# Editing a minibinder against a Eubacteriaceae CRISPR-associated protein

The target was a CRISPR-associated protein from Eubacteriaceae, or possibly one domain of it.

Target sequence: MSVFLNVSNHSSRQWSNKQRAEAEKYGKIVDIRFPPVPADISAEEVKKIAKRTFEVICQYDCSVVMLQGEFTLTYHLVNLLKQAGIRVVAACSDRQATEQVDEDGNSIKCSQFTFVQFREY

Starting 90-residue minibinder: GEEEEEEEQREVVRRVKRLLKELRREPSEEILEELAKEIRKLNKFVRLYFMMRVLLREELSEKMVKVFARRMDREDLEEFLRIKAERLNQ

Structure prediction before any mutation:
Amino acid sequence: MSVFLNVSNHSSRQWSNKQRAEAEKYGKIVDIRFPPVPADISAEEVKKIAKRTFEVICQYDCSVVMLQGEFTLTYHLVNLLKQAGIRVVAACSDRQATEQVDEDGNSIKCSQFTFVQFREY
Amino acid sequence: GEEEEEEEQREVVRRVKRLLKELRREPSEEILEELAKEIRKLNKFVRLYFMMRVLLREELSEKMVKVFARRMDREDLEEFLRIKAERLNQ
């Protein structure tokens, strides 16, 4: 059974109903944490992380992979996934800045994100 | 060059995906033989992905699995088995 694979740092339980419903059009949602990419590792080490991550992805029959995380790892994973003919997307959201007042009366700037679509890489 | 090799890989991927769709509709040894031949043309990581799509199917008989597996090289089969074992152990 094909799945929508969420490879990011946010569980699909944290998504809006709209985002989950859109993903579910492609299959059951499976969450996989985006691997940590330490700032001090080499490009070759990032490539090794990409290969290991792709092996985890291979365990799933993916209709779509959503991939959001550290840029250099993302680049390598997108290349591997596209070579396998797997659709790879990112969640695109509008940012809405709001201003709220805390308990002490101070102005707090907040950002709210509204899911718009999944866009292909 | 690299562009021609990439286009050839994409064509193979398209054929493999079509064959997998046919296999899902009606499993046959002929489709498995053709899948094995096409999957072997793919680079190592893409090959692994599609081997998993065939070998993890529960509806294939042992005979059908063997028809496919005998055409894969030993290194690829060992890699598949390693990943499968890690999946079971989490």

All structures and outcomes here were computed, not measured.

Binder helix 3 laid F45, V46, L48, Y49, F50 and M52 on a largely hydrophobic target patch comprising F54, C58, L80, A84 and I86. Binder Y49 hydrogen-bonded to the backbone of target C62, and binder R53 to that of target C58 and Y60. Helix 5 faced target E55 and Q59, with binder R82 salt-bridged to E55. This design was the first lead.

## Candidate 1

With Y49→A/E79→Y, predicted affinity fell far below the current lead's. Alanine kept only target F54 among the tyrosine's partners, and binder R53 lost its contacts too. Y79 removed a like-charge pairing with target E55, but the missing ring at 49 probably mattered more.

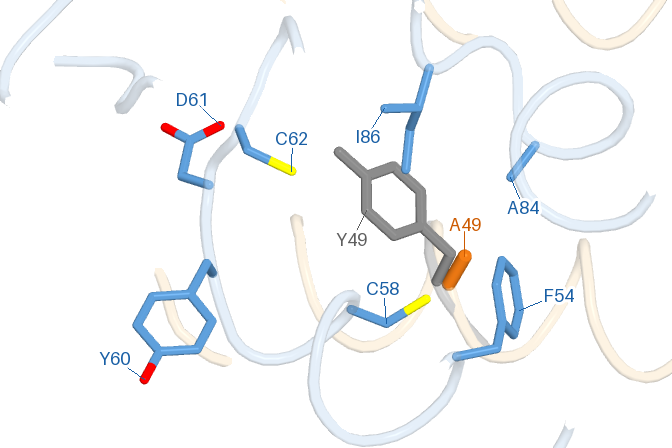
Y49→A near target F54, C58, C62 and I86, with the old side chain gray, the new orange and target residues blue. Throughout, dashed lines are the polar contacts of just the one model drawn; a bond that most other predictions lack is treated as absent in the text.

## Candidate 2

The R53→Q/L56→R form was predicted to grip less tightly. Glutamine preserved the arginine's hydrogen bonds, and R56 added one to the backbone of target Q59. However, binder L48 and F50 lost their packing and binder E86 approached the like-charged target E55, possibly explaining the decline.

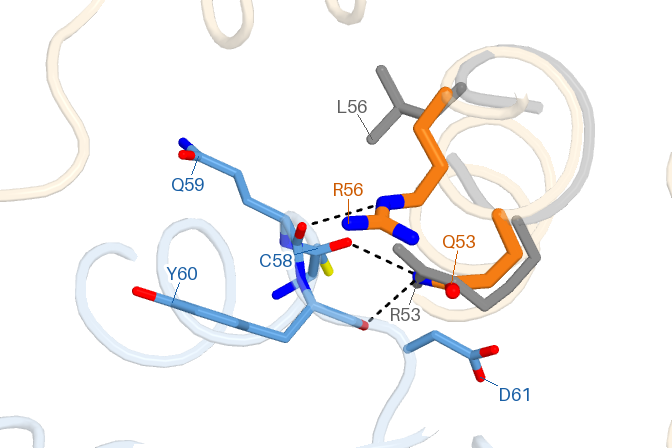
R53→Q and L56→R with target C58, Q59, Y60 and D61.

## Candidate 3

Given M52→I/R53→Q, the binder was expected to bind far worse. Isoleucine still touched target C58, but Q53 left target D61, binder L48 left target C58, and binder Y49 lost its hydrogen bond. A β-branched residue may have disturbed the seating of helix 3.

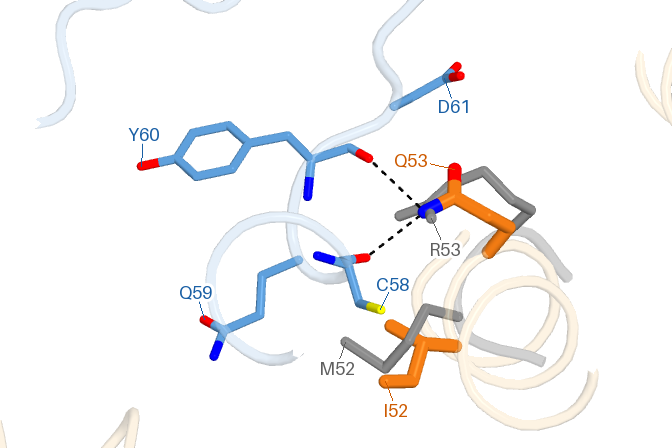
R53→Q and M52→I beside target C58 through D61.

## Candidate 4

On this prediction, F45→P/V46→A/L56→R/I83→L made binding stronger. Proline traded target K51 for Q83 while keeping F54 and L80, and alanine retained only target A84. R56 hydrogen-bonded to target Q59, and L83 stayed against target E55. Smaller residues at the start of helix 3, where proline fits well, may have eased docking, though no edit was isolated. All four were carried forward in the new lead.

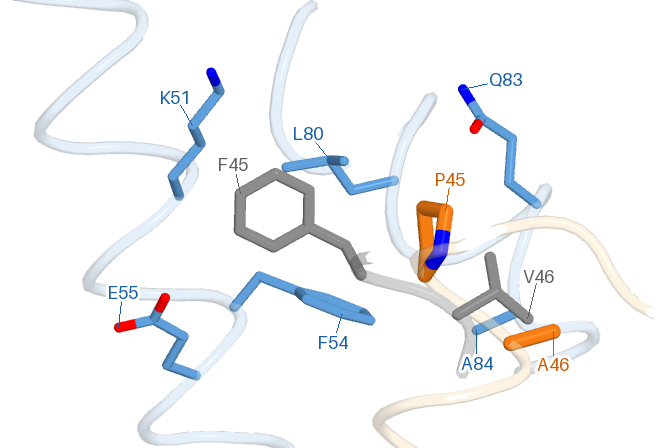
F45→P and V46→A with target K51, F54, L80, Q83 and A84.

## Candidate 5

Under K17→E/R87→F, computed affinity dropped. Phenylalanine packed against target E55, V56 and Q59, but E17 gave up the lysine's hydrogen bond to the backbone of target G85. Binder R53 exchanged its backbone bonds for a salt bridge to target D61, apparently a poor trade.

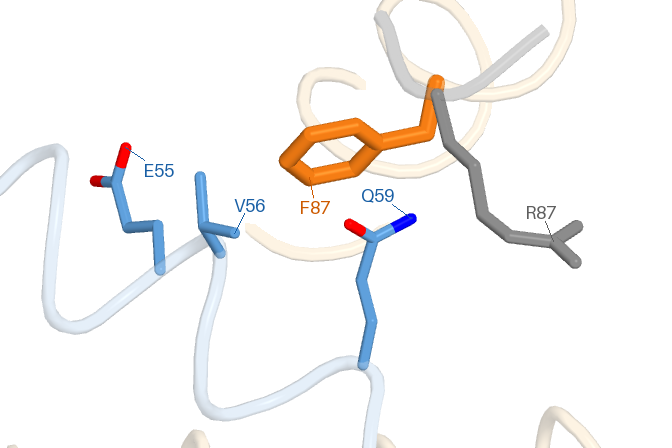
R87→F alongside target E55, V56 and Q59.

## Candidate 6

The A46→W/R53→Y form was expected to hold far less tightly. No reliable pose emerged. Tryptophan may have been too large where alanine met target A84, and tyrosine may have suited the target's backbone less than arginine did.

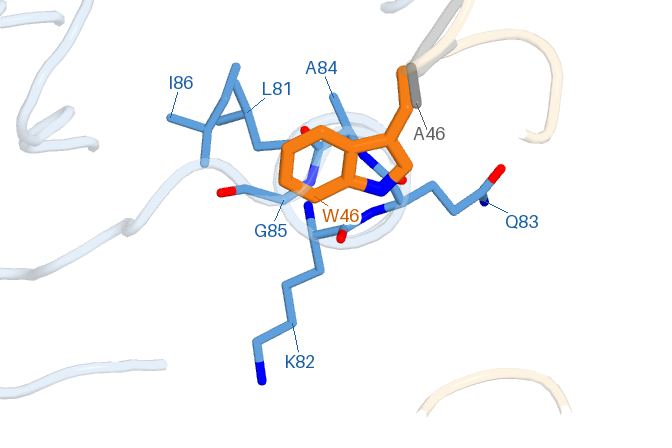
A46→W near target Q83, A84 and I86, overlaid on the earlier pose.

## Candidate 7

With Y49→M/R56→Q, the binder was predicted to bind much worse. Its placement was uncertain, leaving only a chemical argument: methionine is hydrophobic but lacks the tyrosine hydroxyl for bonding to the backbone of target C62. Glutamine also replaced the arginine that had reached target Q59.

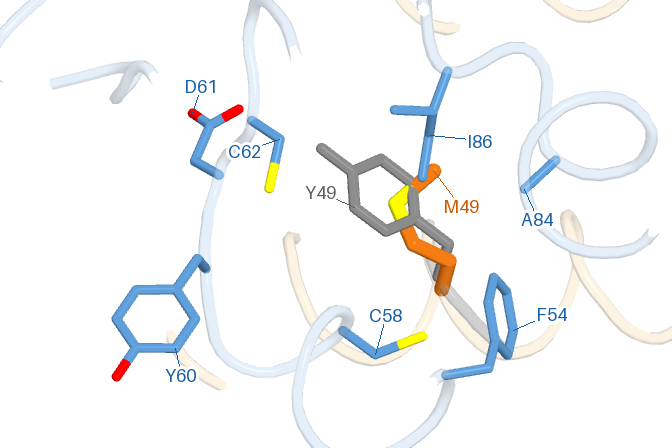
Y49→M near target C58, C62 and I86, overlaid on the earlier pose.

## Candidate 8

By prediction, A46→I/R53→T weakened binding greatly. Isoleucine spread beyond target A84 onto F54, L80 and Q83, but the pose shifted and binder N43 and P45 left target Q83. The short threonine made no lasting contact, and extra hydrophobic packing seemingly could not compensate.

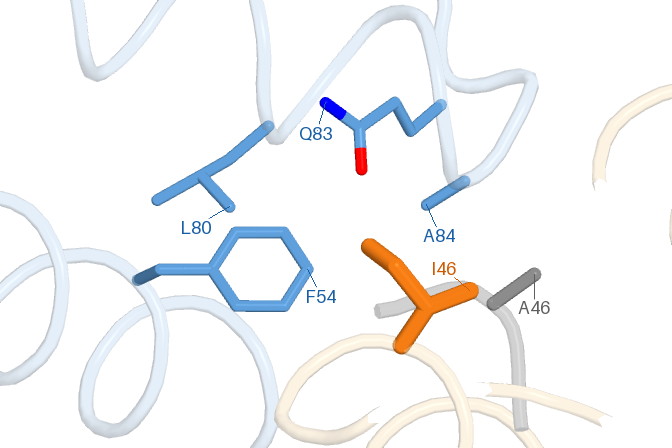
A46→I among target F54, L80, Q83 and A84.

## Candidate 9

For K17→R/N43→D/R53→L/E86→Y, modelled affinity was sharply diminished. Leucine touched target D61 but could not donate the arginine's hydrogen bonds. D43 released target Q83, R17 lost the bond to target G85, and Y86 only grazed the surface, so several polar attachments went together.

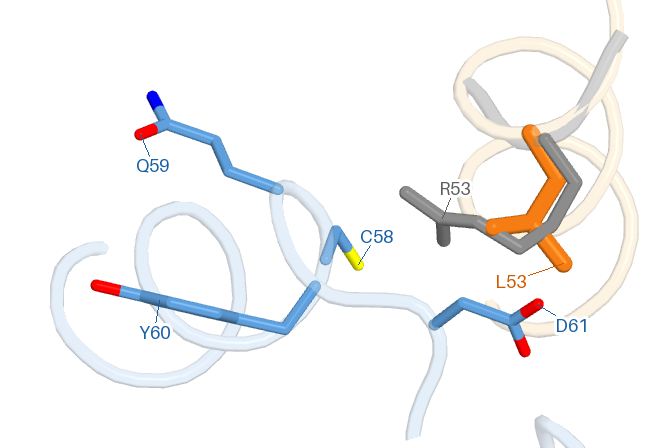
R53→L beside target C58, Y60 and D61.

## Candidate 10

The R53→P/R87→A form had a far looser predicted grip. It could not be placed with confidence. Proline cannot donate hydrogen bonds and may have distorted helix 3, whereas the arginine at 87 had only brushed target Q59.

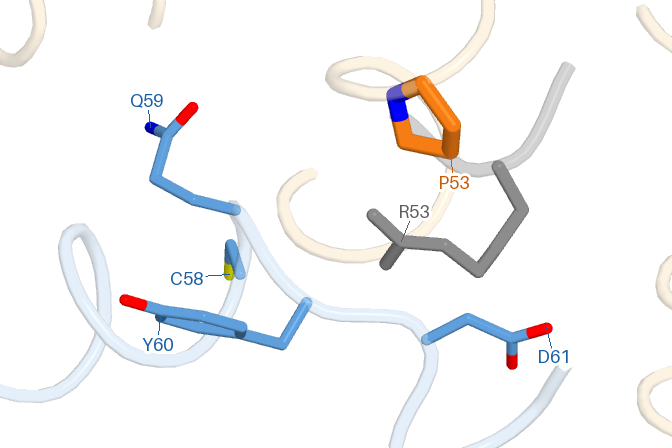
R53→P with target C58 through D61.

## Candidate 11

Given P45→M/R56→A, the binder was expected to bind far worse. Methionine kept the proline's partners and added target A84, but alanine lost the bond to target Q59, and binder L48 left target C58. These modest changes did not fully explain so large a drop.

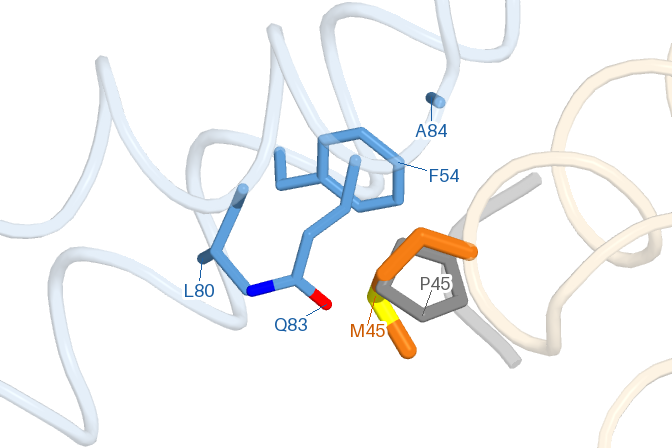
P45→M among target F54, L80, Q83 and A84.

## Candidate 12

In the calculation, Q9→N/N43→P/M52→K/R53→Q made predicted binding much weaker. N9 lost a faint contact with target Q83, and P43 touched that residue without hydrogen-bonding. Q53 kept the arginine's contacts, and K52 bonded to the backbone of target E55. Binder L48, R56 and L83 all lost contacts, perhaps because lysine's charge sat poorly by target C58.

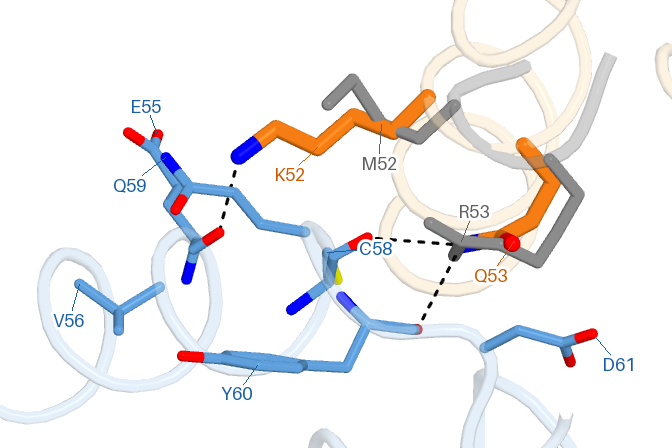
R53→Q and M52→K near target E55, C58, Y60 and D61.

## Candidate 13

With R56→L/L83→R, predicted affinity declined. R83 formed a salt bridge to target E55, but binder R82 lost its own, so the pairing merely moved. L56 replaced a hydrogen bond to target Q59 with packing.

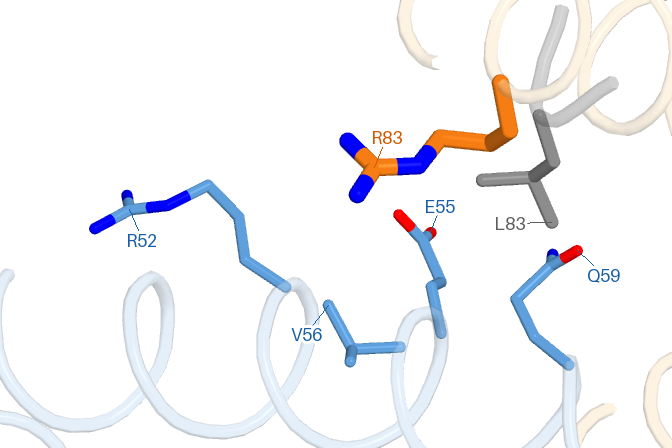
L83→R near target E55, V56 and Q59.

## Candidate 14

The M52→E/R53→E/L83→G/E86→V form was computed to grip far more weakly. No dependable pose was found. The new glutamates plausibly repelled target D61, while glycine removed the side chain resting on target E55 and may have loosened helix 5. The valine's effect was unclear.

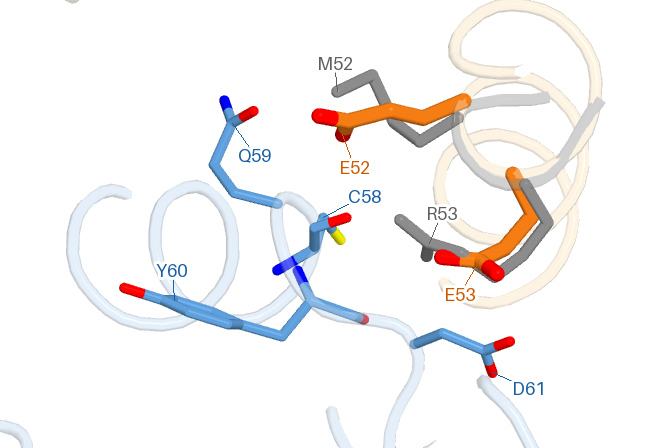
R53→E and M52→E near target C58 through D61, overlaid on the earlier pose.

## Candidate 15

Given N43→P/S61→A, the binder was predicted to bind better. Proline gave up the loop's hydrogen bond to target Q83, and binder position 61, in helix 4, stayed off the interface. The gains lay elsewhere: binder R87 and the backbone of binder L83 bonded to target Q59 as R56 let go, and binder E79 and E86 no longer crowded target E55. A stiffer loop or steadier helix may have repositioned helix 5. Both edits passed into the new lead.

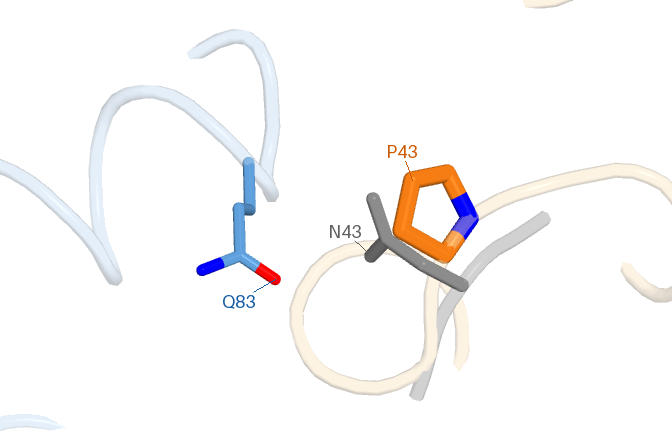
N43→P next to target Q83.

## Candidate 16

On this prediction, R53→M/R56→W/E86→Y/R87→L left binding far weaker. Methionine packed on target Y60 and D61, and leucine on target Q59, each replacing an arginine's hydrogen bonds. Neither aromatic found a steady partner. This polar edge appeared to need donors more than hydrophobic bulk.

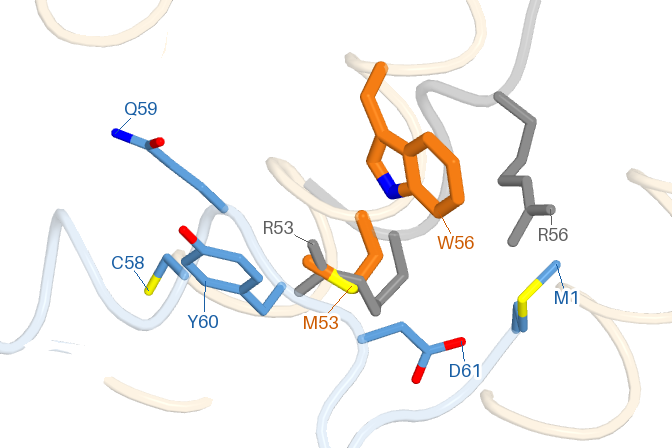
R53→M and R56→W with target M1, C58, Q59, Y60 and D61.

## Candidate 17

Under Y49→N/R87→N, expected affinity fell steeply. The pose was unresolved. Asparagine can hydrogen-bond, but was probably too short to reach target C62 from 49 or target Q59 from 87, and had no ring to cover target C58 and I86.

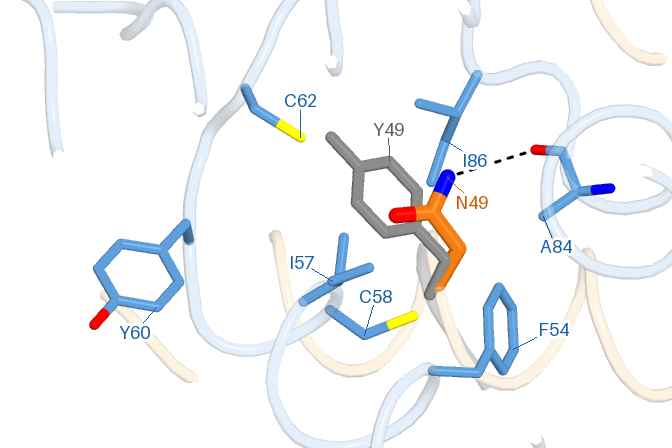
Y49→N near target C58, C62 and I86.

## Candidate 18

The R24→H/R53→H/E79→H/L83→Y form was modelled as gripping much less tightly. H79 bonded to target E55 and Y83 to target E55 and Q59, while position 24 remained out of contact. However, H53 lost the arginine's backbone bonds and binder R82 its salt bridge, which apparently outweighed those additions.

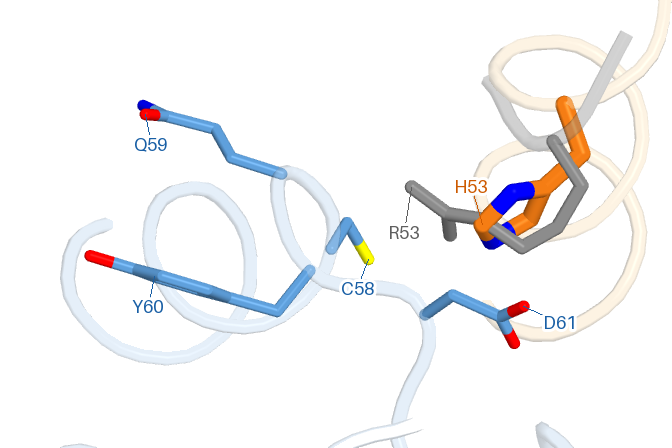
R53→H beside target C58, Y60 and D61.

## Candidate 19

With A46→M/R53→G, the binder was predicted to bind worse. Methionine extended from target A84 to F54 and Q83, the pose moved, and glycine made no steady contact. New contacts from binder V13 and K17 to target A84 and G85 may have softened the loss.

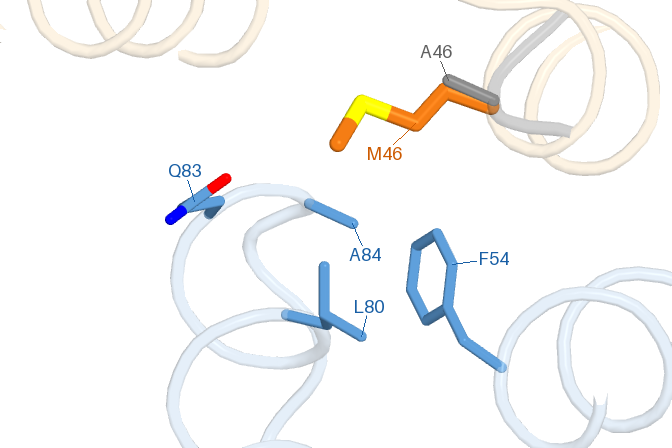
A46→M near target F54, Q83 and A84, with the old binder overlaid on the new pose.

## What the target wants

Candidate 15 was the best design, carrying N43→P/F45→P/V46→A/L56→R/S61→A/I83→L. It had a confidently modelled interface and better predicted binding than the start.

Final sequence: GEEEEEEEQREVVRRVKRLLKELRREPSEEILEELAKEIRKLPKPARLYFMMRVLRREELAEKMVKVFARRMDREDLEEFLRLKAERLNQ

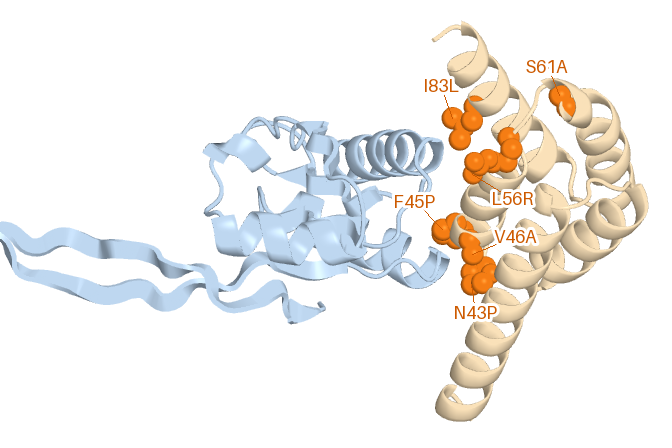
The final complex, with the target pale blue, the binder pale orange and side chains differing from the start as orange spheres.

The predictions favored tyrosine at binder 49, covering target C58 and I86 while bonding to the C62 backbone, and arginine at binder 53, reaching the backbone of target C58 and Y60 beside acidic D61. Every candidate replacing either lost ground, even when glutamine preserved the bonds at 53, although other edits always came along.

They also favored compact residues, proline and alanine, at binder 45 and 46 against target F54, L80, Q83 and A84, with binder L48 resting on target C58 and proline in the preceding loop. On helix 5, the preferred arrangement had R82 paired with target E55, leucine at 83, and R87 hydrogen-bonded to target Q59.

The predictions argued against bulk at binder 45 and 46, charge at 52, acidic residues near target E55 or D61, and trading hydrogen bonds along the target's C58–C62 stretch for hydrophobic contact.